# Helices against the pocket of FKBP2

A tryptophan forms the floor of the pocket in FKBP2, a mammalian peptidyl-prolyl cis-trans isomerase. Aromatic and aliphatic side chains line the walls, and polar loops form the rim. The binder set against this site was a helical miniprotein of 81 residues.

Target sequence: MRLSWFRVLTVLSICLSAVATATGAEGKRKLQIGVKKRVDHCPIKSRKGDVLHMHYTGKLEDGTEFDSSLPQNQPFVFSLGTGQVIKGWDQGLLGMCEGEKRKLVIPSELGYGERGAPPKIPGGATLVFEVELLKIERRTEL

Starting binder: ESETVAYVLYLAEFNRRAKDALENGVSREELEELERMNRILRRLGRRLAKINPSYGSMMEYHREEKMRELRERLREQEEQQ

The two are predicted to dock like this:
């Protein structure tokens, strides 16, 4: 009965988390990762150091679009996990398959922080990205 | 294509060195080398921005913030004497 053990732990964790977490965890938001399109055949998954080719659209919480690779139909290329992009991307794009689509909800701590990126991204903004991984280029380091 | 990948890999090396300097202490010699790399990356990134604006906006923003951080760290280190 796997559910009975899991239920007991869940209930106890919720009760204790509600008391302790409510006092100790406020003010910290977490990256949310949703898979919009799964891929069944996934021989490799993205990892730190991979060069990724992506399409993306970035919006504020109110739906205002601030950036997209789609109008130019030019994939954006970057090295994953190397600090070239916001932390929410470096964390949220790990373990991704070619052809996969994700939705990322990125709190400001993993985005542009309290300063923002004027003029389009105000301070404290939560960012919503829809992304598509087109290609992984993996290099062997010597 | 190959120019873009080369830019991205050079930027990754810049970021690795910048992170190491911020964690272990910024030397003037390392700052000068990072400034040289930044000038090259700025020029390349602005060329690539004609293909995709994000190379001249998102990536430049993060790189220039790192350079600002490095300069401030060295100034703070020298002023603590």
């Amino acid at each position: 009965m796997r559910l009975s053990w899991f239920r007991v732990l869940t209930v106890l964790s919720i009760c204790l988390s509600a008391v302790a977490t409510a006092t100790g965890a406020e003010g910290k938001r977490k990256l949310q990762i949703g898979v919009k399109k799964r891929v069944d055949h996934c021989p490799i998954k993205s990892r730190k150091g991979d060069v990724l080719h992506m399409h993306y659209t970035g919006k504020l919480e109110d739906g205002t679009e601030f950036d997209s690779s789609l109008p130019q139909n030019q994939p954006f290329v970057f090295s994953l996990g190397t600090g070239q992009v916001i932390k929410g991307w470096d964390q949220g794009l790990l373990g991704m398959c070619e052809g996969e689509k994700r939705k990322l909800v990125i709190p400001s701590e993993l985005g542009y922080g309290e300063r923002g990126a004027p003029p389009k991204i105000p301070g404290g903004a939560t960012l919503v990205f829809e992304v598509e991984l087109l290609k992984i280029e993996r290099r062997t380091e010597l | 294509e190959s120019e873009t990948v080369a830019y991205v890999l050079y930027l990754a090396e810049f970021n690795r060195r910048a992170k190491d300097a911020l964690e272990n202490g910024v030397s003037r010699e390392e700052l000068e080398e990072l400034e040289r790399m930044n000038r090259i990356l700025r020029r390349l990134g602005r060329r690539l921005a004609k293909i995709n604006p994000s190379y001249g906006s998102m990536m430049e923003y993060h790189r220039e913030e790192k350079m600002r951080e490095l300069r401030e760290r060295l100034r703070e280190q020298e002023e603590q004497q």

All structures and effects on binding came from a computer model, and none was measured. Each round applied one or more swaps to the incumbent, the best design up to that point.

## The strands and the pocket entrance

The first round combined V8->K + N15->Y + N52->W + H62->Y. In binder helix 1, V8 had rested on target V51, V77, F78 and S79, and N15 had hydrogen-bonded to the backbone of T82 and G83. Binder N52 had bonded to the target's Q74 backbone, and H62 had lain against V85, I86 and Y112. Predicted binding was far weaker. The model could not place the variant reliably, so no single swap could be blamed.

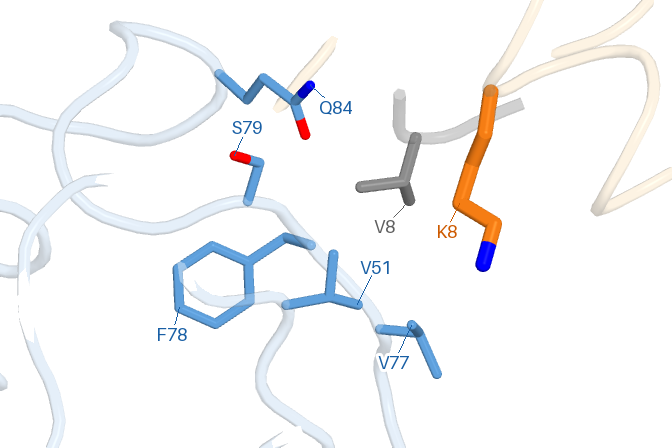
V8->K beside target V51, V77, F78, S79 and Q84, with the old side chain gray, the new one orange and target residues blue. Here and below, any dashes link polar atoms that lie close in one sampled model; some don't hold up in repeat predictions, and the text doesn't count them.

Next came V8->T + L11->Y + I51->Y + S54->A. Binder V8 had occupied its patch on the strands, L11 had touched target Q84, I51 had touched Q74, and S54 had hydrogen-bonded to Y56 beside F76. The set was predicted to be damaging. T8 bonded to the V77 backbone but left V51, Y11 still met Q84, and Y51 only grazed Q72 and Q74. A54, lacking a hydroxyl, lost the Y56 bond, one plausible cost among several.

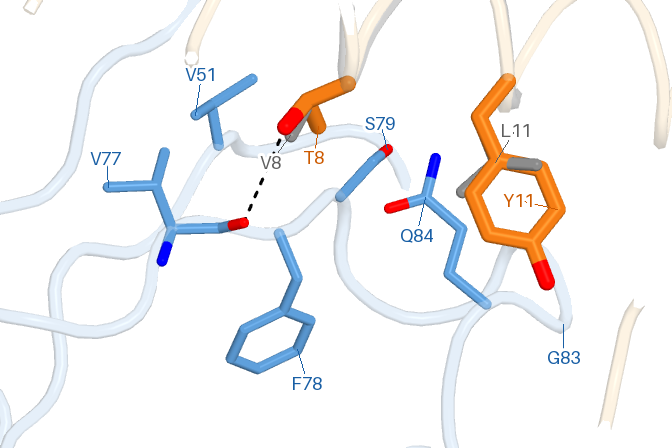
V8->T and L11->Y with target V51, V77, F78, S79, G83 and Q84.

Round three tried L11->F + S54->P + M58->Y + M59->A. Binder L11 and S54 had the partners just described, M58 had brushed target D67 and Y112, and M59 had covered F76, F78 and Q84. Predicted binding was reduced. F11 met Q84, P54 leaned on Y56 and F76, and Y58 reached Y112, while A59 lost touch with the target. The added packing may not have repaid the missing methionine and serine hydroxyl.

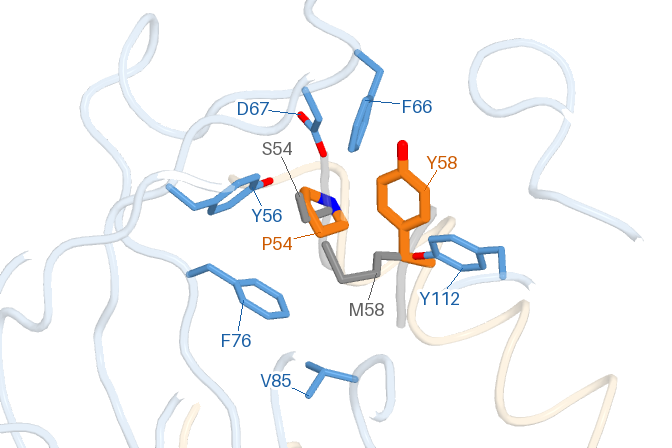
M58->Y and S54->P among target Y56, F66, D67, F76, V85 and Y112.

## The rim at Y112

Y61->I replaced a helix 3 tyrosine that had lain on target Y112 and hydrogen-bonded to the G116 backbone. By the model, this variant was less likely to bind. I61 found no lasting partner, and a new bond from binder E1 to target H53 suggested a shifted pose. A short, branched side chain probably could not stand in for the ring.

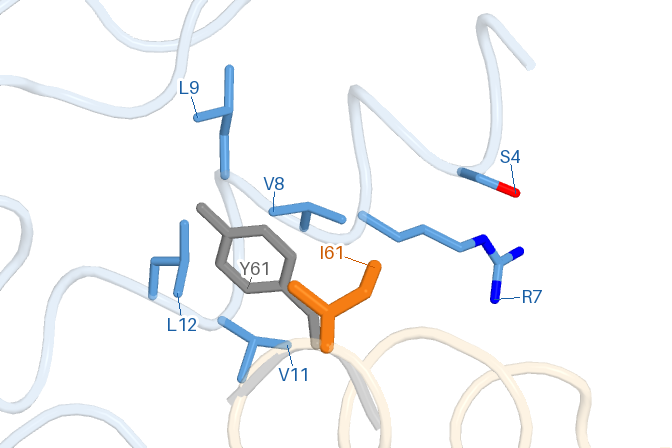
Y61->I with target S4, R7, V8, L9, V11 and L12, the earlier binder superimposed on the new pose.

Y61->F removed only the hydroxyl from that same contact with target Y112 and G116. Predicted binding was essentially unchanged, and the incumbent stayed. F61 kept Y112 without the hydrogen bond, implying that the ring mattered more than the hydroxyl.

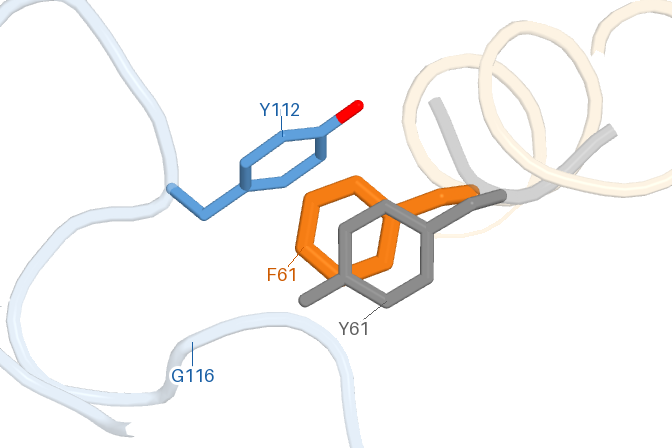
Y61->F near target Y112 and G116.

## Q84 and the periphery

L11->A shortened the helix 1 leucine that had pressed on target Q84. Predicted binding was improved, and this design became the incumbent. A11 scarcely reached Q84, so no new contact explained the gain. Less bulk may have let the helix settle against the polar rim. That would fit the earlier aromatic swaps here, although neither was tested alone.

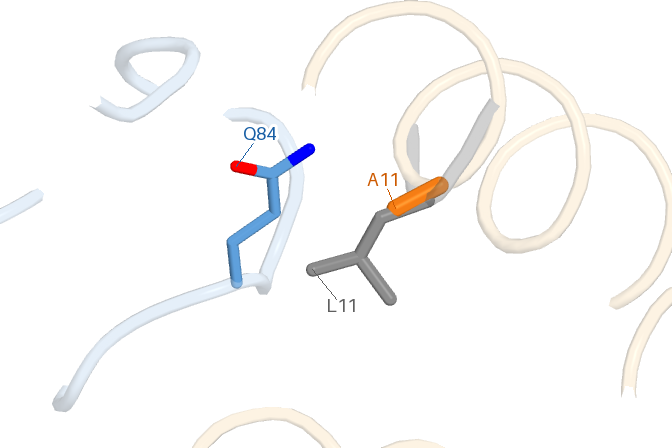
L11->A beside target Q84.

I40->E put a charge at a helix 2 position that had no regular contact with the target. The swap was predicted to be tolerated but brought no gain, and it was not kept. E40 likewise stayed clear of the interface.

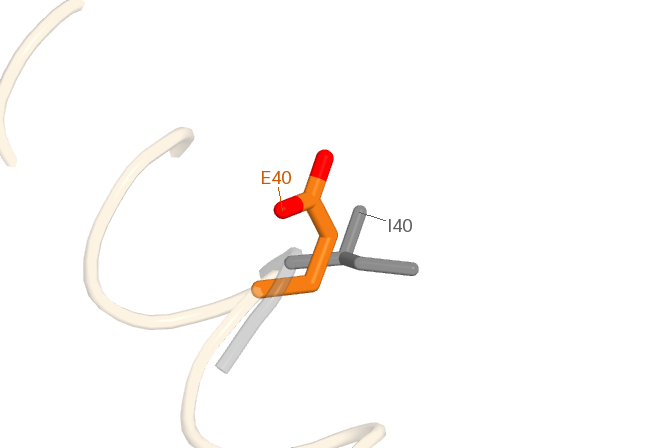
I40->E, with no target residue near enough to draw.

E1->L removed the binder's N-terminal glutamate, which had sat near the similarly charged target E137. Predicted binding held about level, leaving the incumbent in place. L1 had no persistent contact. Any repulsion at this exposed chain end had probably been weak.

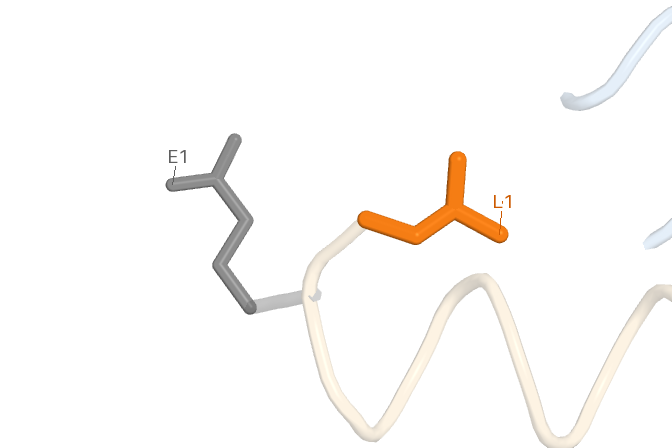
E1->L, with the earlier binder overlaid on the new pose and no target residue within drawing range.

## The pocket walls and their edges

N52->E altered the loop before binder helix 3, where the incumbent's asparagine now hydrogen-bonded to target Y56 and touched F76. Predicted binding was much weaker. E52 kept F76 but lost the bond, and binder M58 came away from Y112. A longer, charged side chain that could not donate a hydrogen bond apparently fitted this aromatic edge poorly.

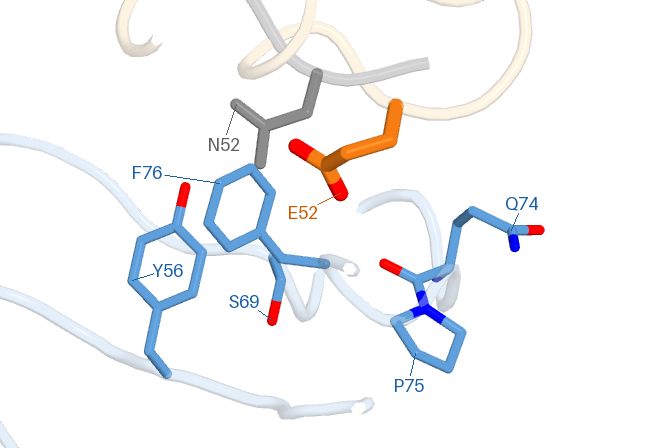
N52->E with target Y56, S69, Q74, P75 and F76.

H62->M replaced a helix 3 histidine that, in the incumbent, only skimmed target G83, Q84, V85 and I86. The model judged this design more likely to bind, and it was carried forward. M62 settled onto Q84, V85 and I86. Binder M58 gained V85, and N52 and S54 bonded to the Q74 backbone and Y56 respectively, although helix 1 gave up contacts with V51 and T82. Flexible, nonpolar methionine probably followed this aliphatic wall better than a rigid, polar ring.

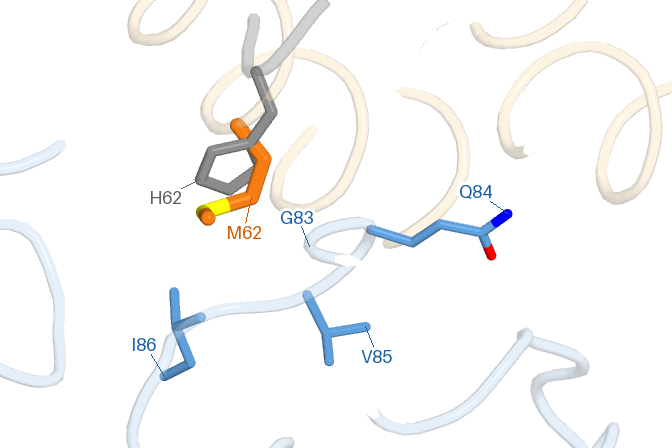
H62->M alongside target G83, Q84, V85 and I86.

Y61->H returned to the binder tyrosine, which by then both lay against target Y112 and bonded to its backbone. Predicted binding stayed about the same, and the tyrosine was retained. H61 kept the packing without the bond, again suggesting that a flat ring sufficed.

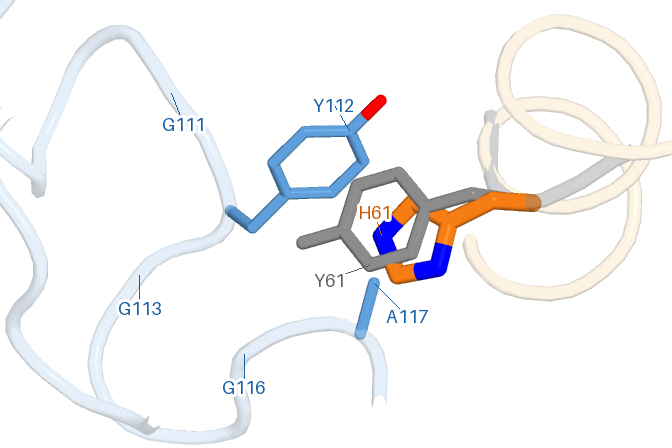
Y61->H with target G111, Y112, G113, G116 and A117.

K50->L changed a helix 2 lysine that had made only glancing contact with target Q72. The swap was predicted to be neutral and was set aside. L50 did not engage the target, so little seemed to depend on this position.

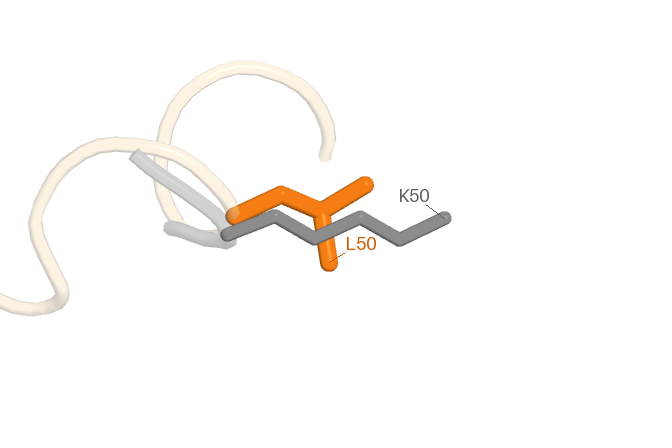
K50->L, with no target residue close enough to appear.

## Polar partners around the pocket

Round thirteen brought N15->S + S54->K + Y55->F + E65->D. Binder N15 had bonded to the target's T82 backbone, and S54 to Y56 and D67. Y55 had lain on F76 and bonded to the V77 backbone, while E65 had just reached R115. Predicted binding was sharply reduced. S15 kept its bond, and salt bridges joined K54 to D67 and D65 to R115. However, F55 merely brushed V77, and binder N52 lost its bonds to Y56 and Q74. The charge pairs apparently could not make up for the disrupted network of short hydrogen bonds.

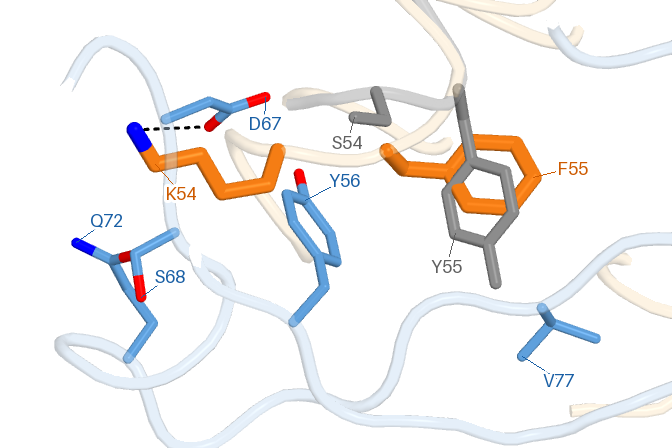
S54->K and Y55->F with target Y56, D67, S68, Q72 and V77, the earlier binder superimposed on the new pose.

Y61->Q exchanged the ring that touched and bonded to target Y112 for an amide. Predicted binding was weaker. Q61 still met Y112 and bonded to the G116 backbone, so the contacts alone did not explain the loss. Across the series, tyrosine, phenylalanine and histidine had served about equally, whereas isoleucine and glutamine fell short, pointing to a preference for an aromatic ring.

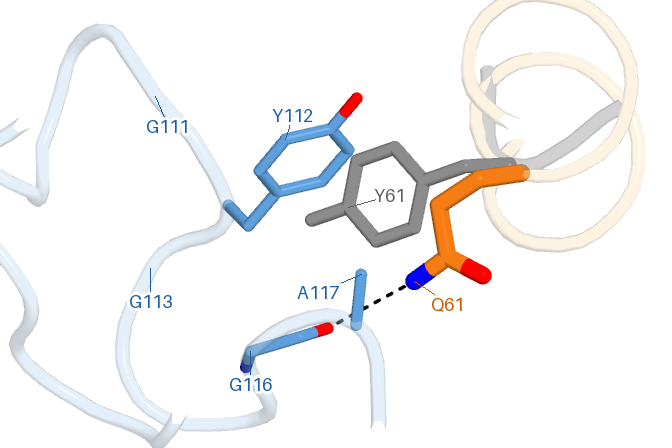
Y61->Q near target G111, Y112, G113, G116 and A117.

The next round joined N15->L + A18->V + P53->G + Y61->F. Binder N15 had bonded to the target's T82 backbone, A18 had been out of contact, P53 had grazed Y56, D67 and S68, and Y61 had engaged Y112. The combination was predicted to be advantageous, and all four swaps entered the incumbent. L15 lay on G83 and Q84, F61 kept Y112, and neither V18 nor G53 held a target contact. Because Y61->F had been neutral earlier, the gain may have come from the leucine's packing or a more pliable start to helix 3, but these were never separated.

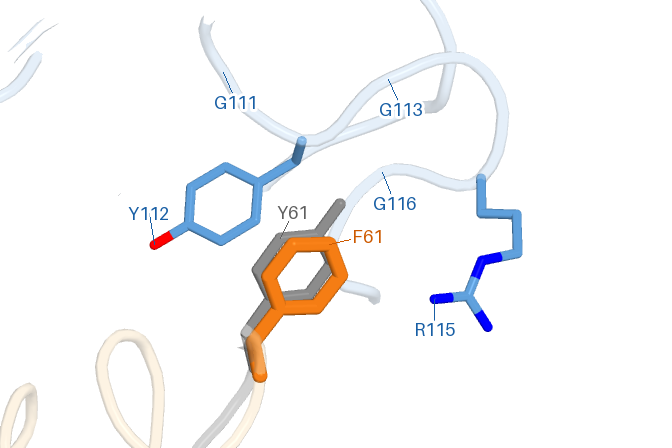
Y61->F with target G111, Y112, G113, R115 and G116.

## The pocket floor and the face of helix 3

A12->G + N52->K + M58->W + M62->L followed. Binder A12 had lightly touched target S79, T82 and Q84, and N52 had engaged Y56 and F76. M58 now reached the floor residue W89 along with V85, I86 and Y112, and M62 covered Q84, V85 and I86. By the model, the variant was far less likely to bind. G12 only skimmed Q84, K52 moved to Q74, and L62 traded Q84 for Y112. W58 retained only Y112, and binder S54 lost its bonds to Y56 and D67. The indole may have been too bulky to enter, though the lysine could also have unseated the helix.

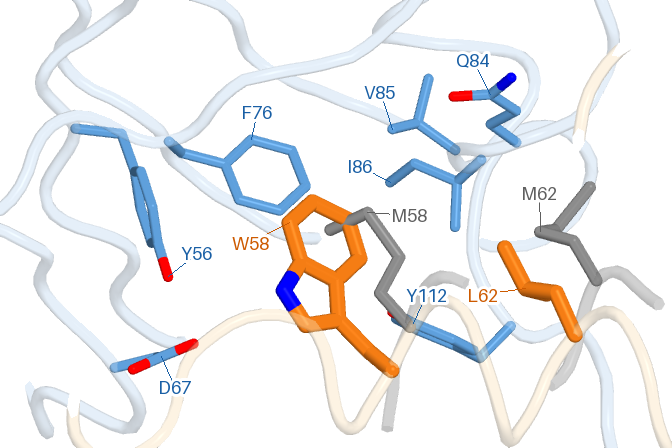
M58->W and M62->L among target Y56, D67, F76, Q84, V85, I86 and Y112.

M59->F enlarged the binder side chain resting on target F76 and Q84. Predicted binding was reduced. F59 added F78 and V85 to those partners, but binder N52 lost Y56 and F76, and M58 left Y112. The rigid ring probably gained its contacts by displacing its neighbours.

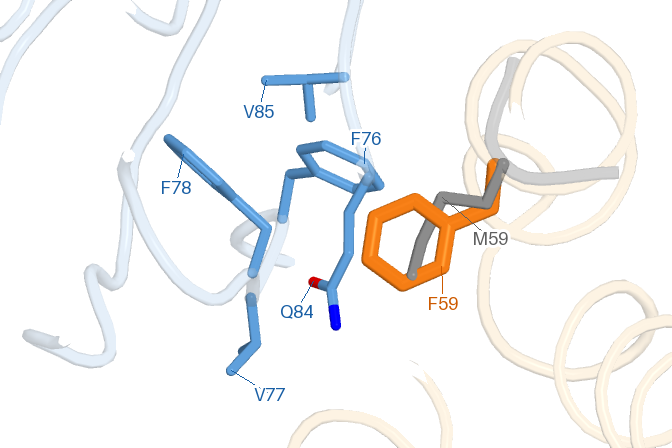
M59->F against target F76, V77, F78, Q84 and V85.

Round eighteen tested K19->E + I51->K + M62->S + R68->E. Binder K19 and R68 had sat near the positive target residues K48 and R115, I51 had touched Q74, and M62 had covered the Q84 to I86 wall. The set was predicted to be damaging, and the incumbent remained. E19, K51 and E68 found no stable partners. S62 bonded to the backbone of Q84 and V85 but missed I86, while binder N52 and S54 both lost their bonds to Y56. Lost nonpolar packing plausibly outweighed any relief of charge repulsion.

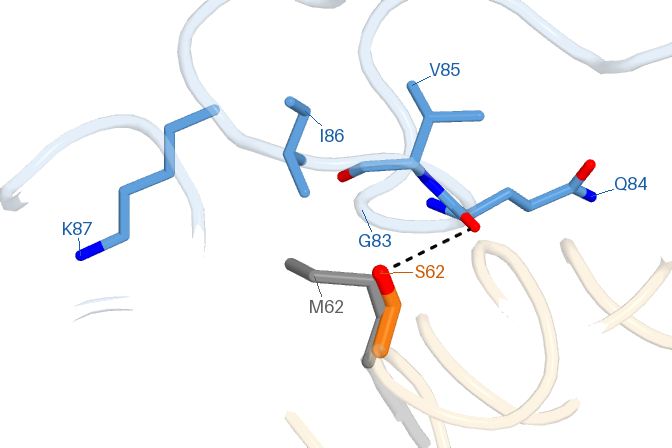
M62->S with target G83, Q84, V85, I86 and K87.

## The whole interface

The best design came from round fifteen and carried L11->A + N15->L + A18->V + P53->G + Y61->F + H62->M. Its predicted binding was far stronger than that of the starting binder, and the model was confident of its interface.

Final binder: ESETVAYVLYAAEFLRRVKDALENGVSREELEELERMNRILRRLGRRLAKINGSYGSMMEFMREEKMRELRERLREQEEQQ

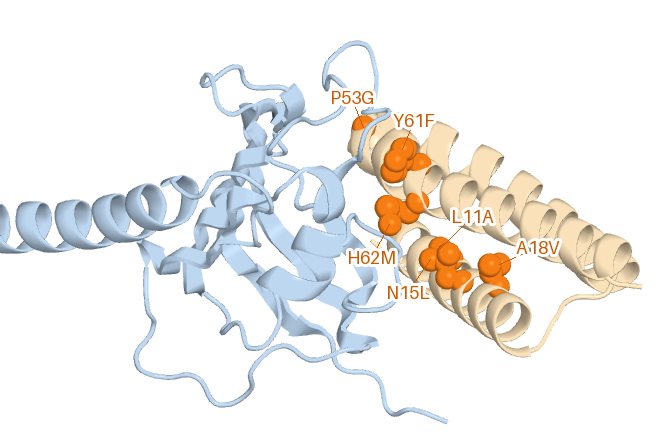
The final complex, with the target pale blue, the binder pale orange and the side chains that differ from the start as orange spheres.

The predictions favored a binder whose helix 3 filled the pocket with flexible, nonpolar side chains: M58 reaching target W89, M59 on F76 and Q84, and M62 along Q84, V85 and I86. Position 61 called for an aromatic ring against Y112, with the hydroxyl optional. At the other edge, the favored designs kept short polar residues, N52 and S54, bonded to target Y56 and D67, with Y55 bonded to the V77 backbone and I51 on Q74. Helix 1 contributed T4 and V8 on the strands, a small residue at 11 and leucine at 15. Of these preferences, only those at 11, 52, 59, 61 and 62 had been tested by single swaps.

The predictions argued against glutamate at 52, phenylalanine at 59, and isoleucine or glutamine at 61. Less directly, they also disfavored lysine at 52 or 54 and bulky rings at 58. Swaps at the peripheral positions 1, 40 and 50 offered nothing, and new contacts did not pay when they came at the expense of the hydrogen bonds to target Y56.